Student: How does a binder hold on to a site that combines open strand edges, hydrophobic side chains and scattered charges? The target is a DUF2922 domain-containing protein from Bacillota, possibly just one domain of it.

Its sequence is: MANSRLEMIFKNQLDKRTTISIDNPRDDLTDMEVSTAMNEIILKNIFNSSGGDLVAIAGARIVTTNVQELNIA

The starting 75-residue minibinder is: MSELERELEEAAEELAEALGIRIEDGGIRINPANARYLIELIMRLASDVPEDKIEERIEEFEEIAEEVERRRRRR

Computed backbone of the complex, before any changes:
């Protein structure tokens, strides 16, 4: 099974980007579901940041990693 | 940092691990007052979430956070 994560990218009050990642996102996630969750994170202050609150969505992506073992020995 | 605050940070790390979340910026922390919203959010976004283990971890996190807050409010 491929190793996947959802990376949610925010900006804080100092205009710095910060990323919160979720392991094993659902295969059937929609852009709307992710956007809704990110807005909820901002509105409900689920996380605190050393640069202030998370205040804006900066982006989101699904990252999939595949590993191929090479036979070099 | 006080011993109790260290316990709070460790409890938050255990909760994050159970939820399958990674916080890439060391300055980001789970807000104890709103941590139960995080469970709902993870249940909507992720597959194969171990709900019973998460409930145990968030109860521990919330209890330690309440104790930290109680000590900070002493006159």
């Amino acid at each position: 099974m491929a190793n996947s994560r959802l990376e949610m990218i925010f900006k804080n009050q100092l205009d710095k980007r910060t990323t919160i990642s979720i392991d094993n996102p659902r295969d059937d996630l929609t852009d709307m579901e992710v956007s809704t969750a990110m807005n909820e994170i901002i509105l409900k202050n689920i996380f605190n940041s050393s640069g202030g609150d998370l205040v804006a969505i900066a982006g989101a992506r699904i990252v999939t990693t595949n590993v191929q073992e090479l036979n070099i020995a | 940092m006080s011993e109790l605050e260290r316990e709070l940070e460790e409890a938050a790390e255990e909760l994050a691990e159970a939820l399958g979340i990674r916080i890439e910026d060391g300055g980001i922390r789970i807000n104890p007052a709103n941590a139960r919203y995080l469970i709902e959010l993870i249940m909507r976004l992720a597959s194969d979430v171990p709900e019973d283990k998460i409930e145990e971890r968030i109860e521990e996190f919330e209890e330690i956070a309440e104790e930290v807050e109680r000590r900070r409010r002493r006159r």

Tutor: It has to pair with the target's backbone, cover the nonpolar surface and leave the charged groups with partners or water. The starting binder lays its two short strands against target strands and rests its second helix near a target helix. Every structure and change in binding we discuss comes from computation rather than measurement.

Student: What does the binder swap I28->V do?

Tutor: Predicted binding is about the same, so the starting design stays. On the binder's second strand, valine touches the target's T18, F47 and S49, just as isoleucine does. Some contacts fade elsewhere, including the salt bridge from binder R22 to target D23, with no clear net cost.

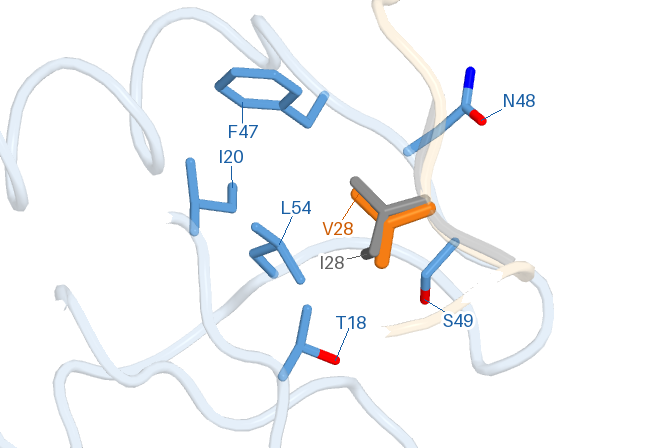
I28->V is shown with the old side chain gray, the new one orange and target residues blue, including T18, F47 and S49. Here and below, any dashes link polar atoms that lie close in one sampled model; the text goes by what most predictions agree on, which may be fewer bonds.

Student: What about E62->L?

Tutor: That brings a predicted gain, and the variant becomes the best design so far. Position 62 is on the binder's third helix, where neither side chain keeps contact with the target. Elsewhere, binder N34 now leans on target I46, and binder Y37 touches and hydrogen-bonds to target E40. The effect is presumably indirect, and the contacts don't reveal how it arises.

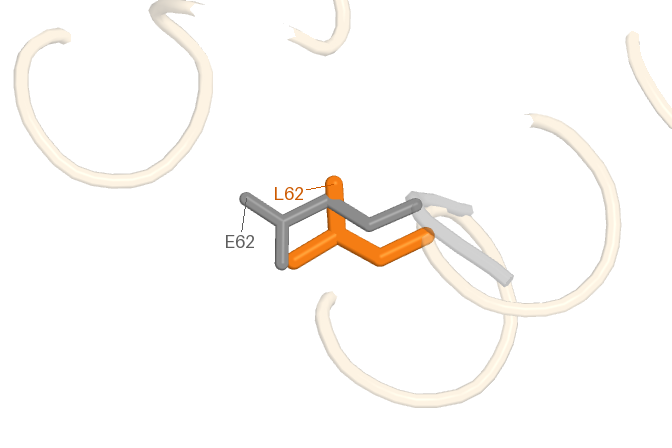
E62->L is shown, with no target residue near enough to draw.

Student: How does G27->Y fare?

Tutor: Predicted binding is weaker, so glycine stays. In this binder loop, glycine makes a backbone hydrogen bond with target S50. Tyrosine loses that bond and only grazes the target's S49 and S50, while binder N34 lets go of the backbone of target N45. A bulky ring probably fits poorly where the two backbones come so close.

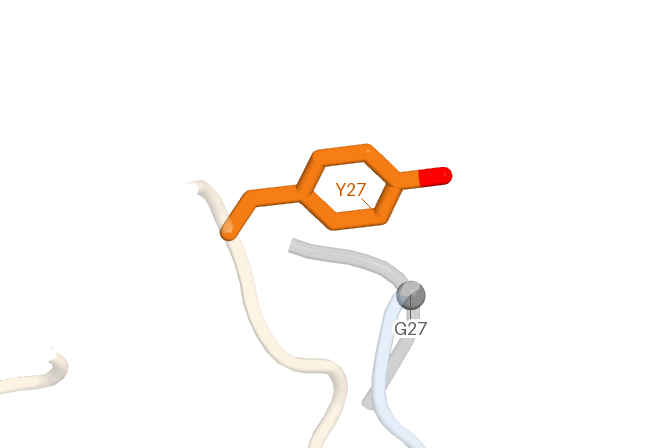
G27->Y is shown with the old binder overlaid on the new pose and no target residue near enough to draw.

Student: And N34->D together with Y37->K?

Tutor: The pair gives a predicted loss and is dropped. The binder's loop residue N34 hydrogen-bonds to the backbone of the target's K44 and N45, whereas aspartate keeps only the contact with target I46. On the second helix, Y37 lies against the target's E40, K44 and I46, but lysine merely brushes K44. Aspartate cannot donate a hydrogen bond to a backbone carbonyl, and the lysines may repel each other. Either could be responsible.

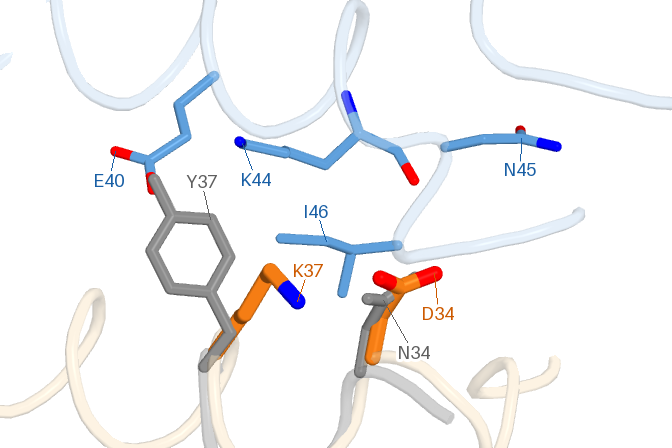
N34->D and Y37->K are shown beside the target's E40, K44, N45 and I46.

Student: What happens with G20->L and R22->N?

Tutor: Predicted binding is far weaker, and neither is kept. Both binder positions retain their backbone bonds, 20 with target D23 and 22 with target S21, and the leucine adds contact with D23. On the first strand, though, arginine's salt bridge to D23 becomes a hydrogen bond from a neutral amide. Losing that charge pair is a plausible cause, but replacing a flexible loop glycine could also hurt.

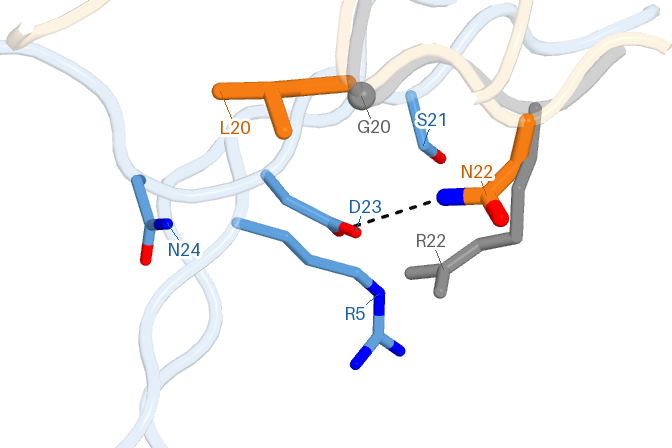
G20->L and R22->N are shown near the target's R5, S21, D23 and N24.

Student: What does R44->L do?

Tutor: It causes a predicted loss, so arginine remains. From the binder's second helix, R44 forms a salt bridge with target E40. Leucine keeps the backbone bond to target R26 and settles against the target's E33 and A37, but it cannot pair with a charge. Binder Y37 also loses its hold on target E40. The added nonpolar contact apparently doesn't make up for those interactions.

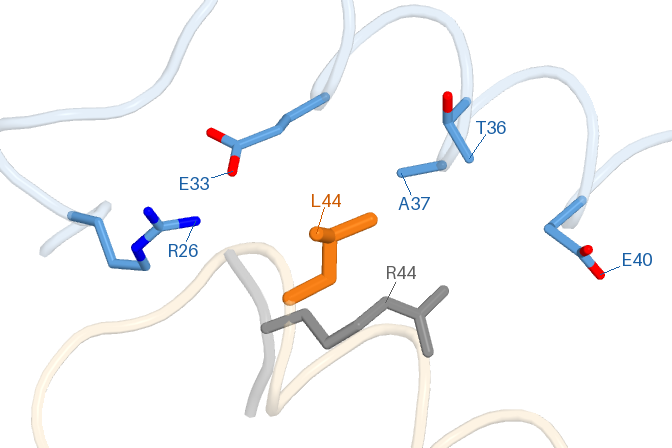
R44->L is shown with the target's R26, E33, A37 and E40.

Student: How about I21->N with S47->G?

Tutor: The predicted loss is large, and both are discarded. Beforehand, I21 on the binder's first strand lightly touches the target's S21 and I22, and the binder's loop residue S47 hydrogen-bonds to target N24. The variant cannot be placed reliably on the target, so there are no new contacts to compare. A polar residue might unsettle the strand, or glycine might loosen the loop, but this variant can't separate the two.

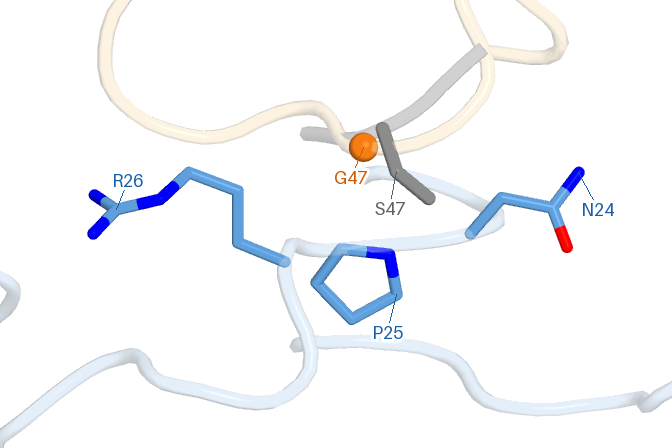
The S47->G swap is shown by the target's N24, P25 and R26.

Student: What comes of Y37->D and R71->E?

Tutor: Predicted binding is essentially unchanged, and the pair isn't adopted. Aspartate gives up tyrosine's contacts with the target's E40 and I46 but forms a salt bridge with target K44. Position 71, on the binder's third helix, has no lasting target contact either way. The new charge pair may offset the missing ring, although an indirect effect from position 71 can't be excluded.

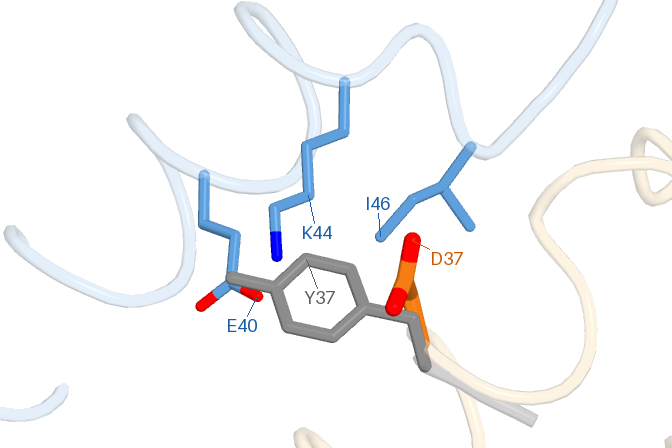
Y37->D is shown with the target's E40, K44 and I46.

Student: And L41->R?

Tutor: Predicted binding becomes much weaker, so leucine stays. L41, on the binder's second helix, sits against the target's A37 and I41. Arginine keeps only the contact with A37, and the salt bridge from binder R44 to target E40 disappears. The likely trouble is a charged group in a hydrophobic spot, where shedding its water is costly.

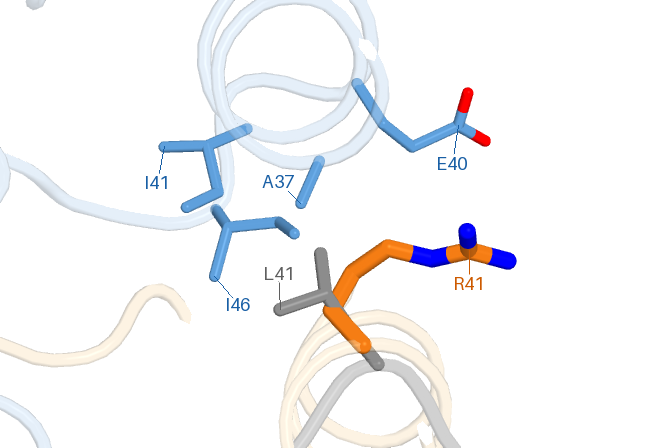
L41->R is shown among the target's A37, E40, I41 and I46.

Student: What does I21->V do?

Tutor: Predicted binding is stronger, making this the best design so far, with L62 carried along. Isoleucine skims the target's S21 and I22, and valine just as lightly skims its I20 and S21. The contacts that appeared with L62, from binder N34 and Y37, are lost again. Valine suits strands and may fit the binder's own fold better, but the interface contacts don't explain the gain.

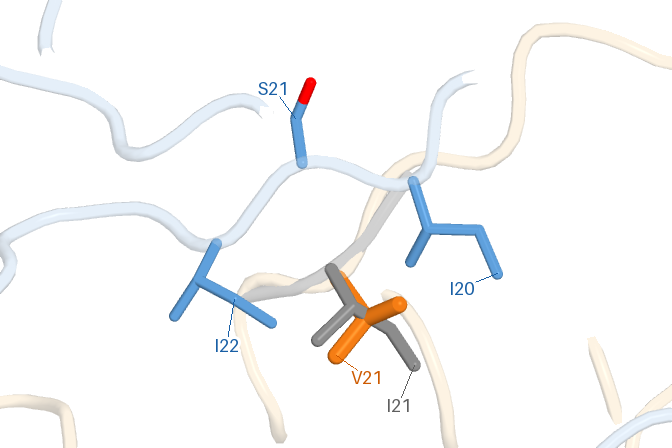
I21->V is shown alongside the target's I20, S21 and I22.

Student: What about G27->S combined with N34->R?

Tutor: Together they yield a predicted gain, and both join the best design so far. Serine preserves the backbone bond with target S50 that tyrosine lost. Arginine keeps a hydrogen bond to the backbone of target K44, drops the one to target N45, and lies along the target's K44 and I46. Meanwhile, binder I28 slips away from target S49. Arginine's long chain may help by adding packing while its tip still donates a hydrogen bond, but neither swap can be credited alone.

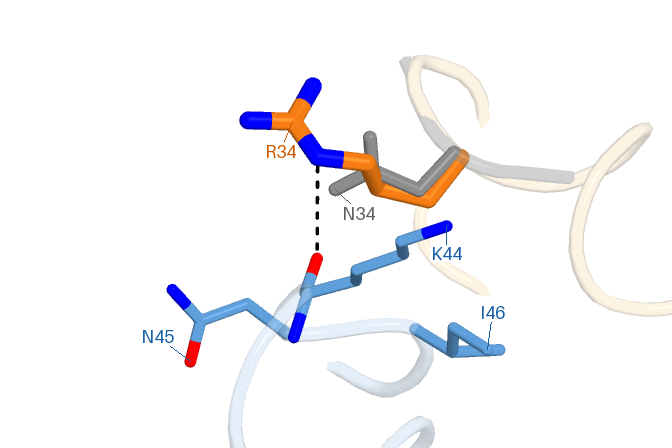
N34->R is shown beside the target's K44, N45 and I46.

Student: How does I28->V behave in this design?

Tutor: Here it produces a large predicted loss, so isoleucine is retained. Valine still meets the target's T18 and F47 and even regains its S49, while binder R34 stops resting on target K44. Those shifts hardly explain so large an effect. The same swap was neutral in the starting design, so tolerance in one sequence need not carry over to a close relative.

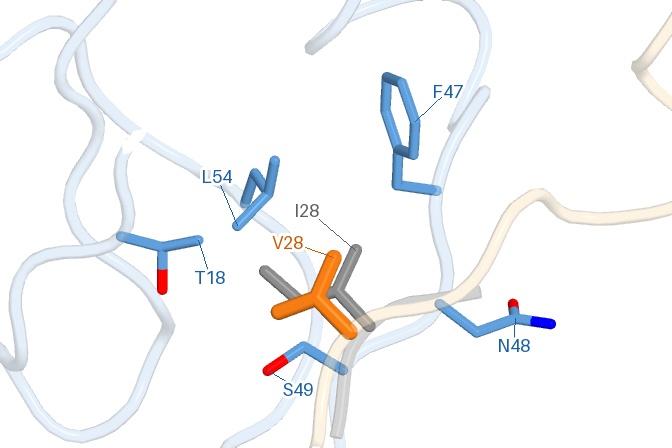
I28->V is shown with the target's T18, F47, N48, S49 and L54.

Student: And L41->R in this design?

Tutor: Predicted binding is again far weaker, and the swap is rejected. This time arginine forms a salt bridge with target E40, but leucine's contacts with the target's A37 and I41 are gone, and binder R44 loses its own bridge to that glutamate. The variant seems to trade one charge pair for another while giving up hydrophobic packing.

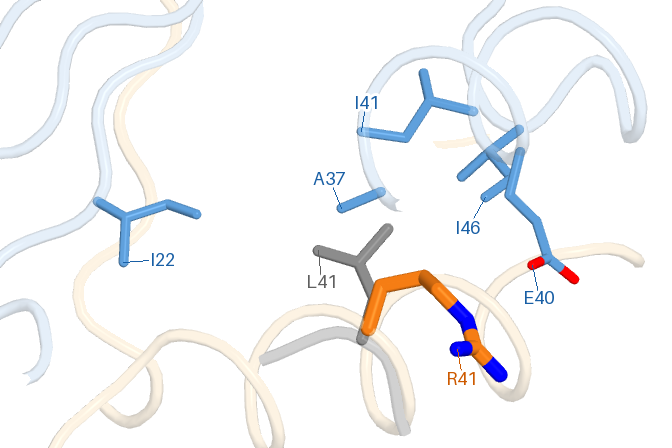
L41->R is shown near the target's I22, A37, E40, I41 and I46.

Student: What do the binder swaps E40->R and S47->G do?

Tutor: They leave predicted binding about level, so the best design so far stands. The binder's position 40, on its second helix, makes no consistent target contact with either charge. Glycine at 47 keeps serine's backbone bond with target N24, and binder D48 gains a backbone hydrogen bond to the same residue. This hints that I21->N was the more damaging swap in the earlier pair, although the surrounding sequence differs.

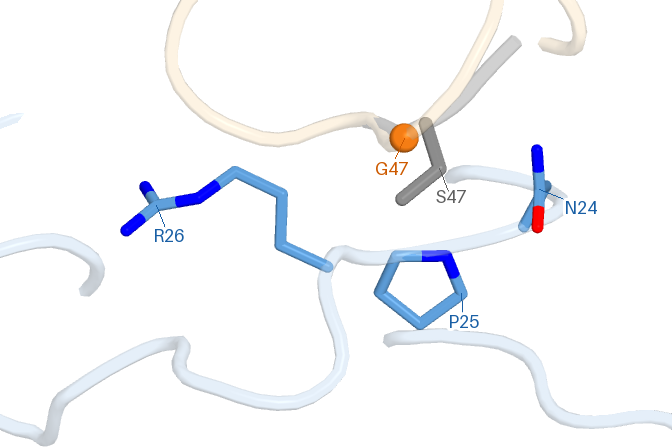
S47->G is shown next to the target's N24, P25 and R26.

Student: How does R22->V turn out?

Tutor: It gives a large predicted loss, and arginine is kept. Valine maintains the backbone pairing with target S21 and rests against that residue, but the salt bridge to target D23 is gone. Binder R34 also comes away from the side chains it lay along, the target's K44 and I46. Both variants that replace R22 fare badly, suggesting that a positive charge belongs here. The bridge may not be the whole story, since it also faded with the first I28->V at no clear cost.

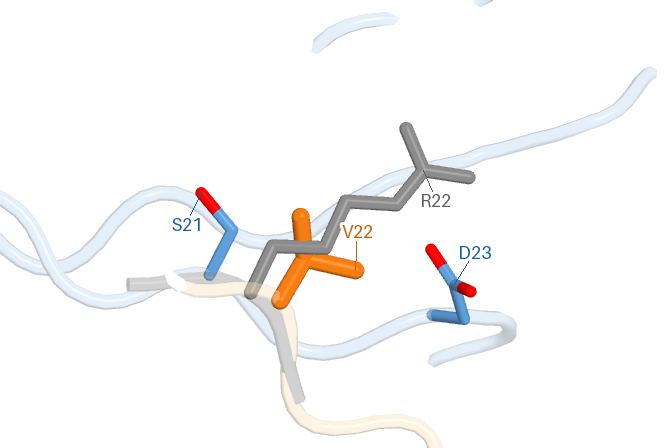
R22->V is shown with the target's S21 and D23.

Student: What about I30->V with D52->E?

Tutor: Predicted binding is much weaker, so neither goes forward. On the binder's second strand, valine still touches target F47, as isoleucine does. Position 52, on the third helix, has no stable target contact before or after. Binder R34 loses its packing against the target's K44 and I46, though contacts appear elsewhere. A shorter side chain may cover F47 less snugly, but the blame can't be assigned to one swap.

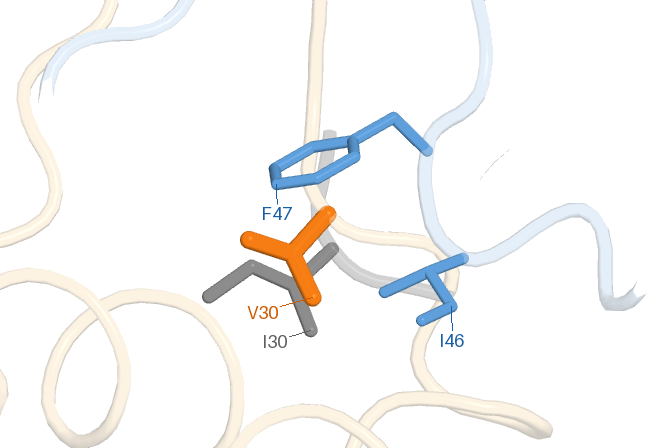
I30->V is shown by the target's I46 and F47.

Student: And I30->S?

Tutor: The predicted loss is large, and isoleucine stays. Serine loses the contact with target F47 and finds no steady replacement. Its neighbors shift too: binder R29 loses its backbone pairing with target N48, and binder N31 its bond to the backbone of target N45. A small polar group is a poor partner for an aromatic ring, and isoleucine's packing probably helps hold this whole stretch in place.

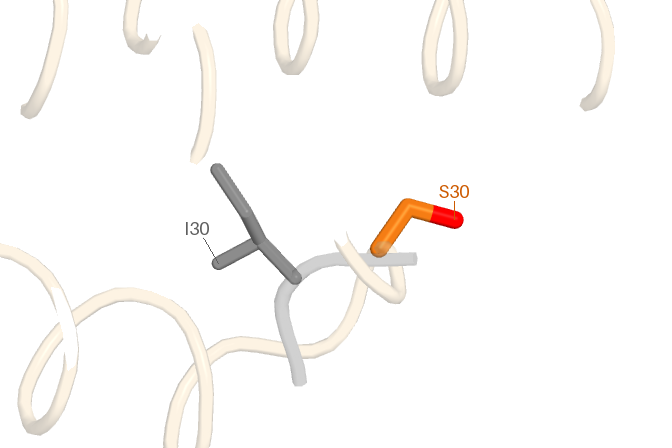
I30->S is shown with the old binder superimposed on the new pose and no target residue near enough to draw.

Student: Which design comes out best overall?

Tutor: The one carrying I21->V, G27->S, N34->R and E62->L. Its predicted binding is far stronger than the starting design's, and its interface is modelled with confidence.

Its sequence is: MSELERELEEAAEELAEALGVRIEDGSIRINPARARYLIELIMRLASDVPEDKIEERIEEFLEIAEEVERRRRRR

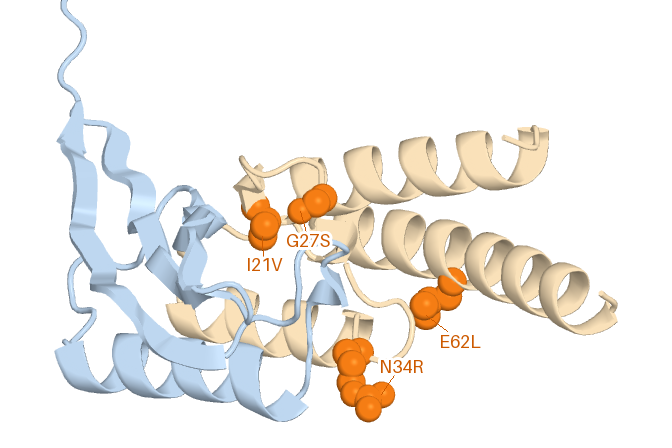
The whole final complex is shown with the target pale blue, the binder pale orange and side chains that differ from the start as orange spheres.

Student: So what does this target want from a binder?

Tutor: The predictions favor backbone pairing along both target strands, with binder positions 20 and 22 meeting the target's D23 and S21, and positions 27, 29 and 31 meeting its S50, N48 and I46. They also favor a hydrophobic center. Binder I23, I28, I30 and L38 gather around target F47, and binder L41 covers the target's A37 and I41, though I23 and L38 were never varied. At the rim, they favor binder arginines at 22 and 44, facing the target's D23 and E40.

A small residue at binder position 27 and a long hydrogen-bond donor at 34 are favored as a pair, while valine at 21 and leucine at 62 help for less evident reasons. The predictions argue against a bulky ring at 27, arginine at 41, removing the arginine at 22 or 44, shortening isoleucine 28 or 30 in the final design, and probably a polar residue at 21.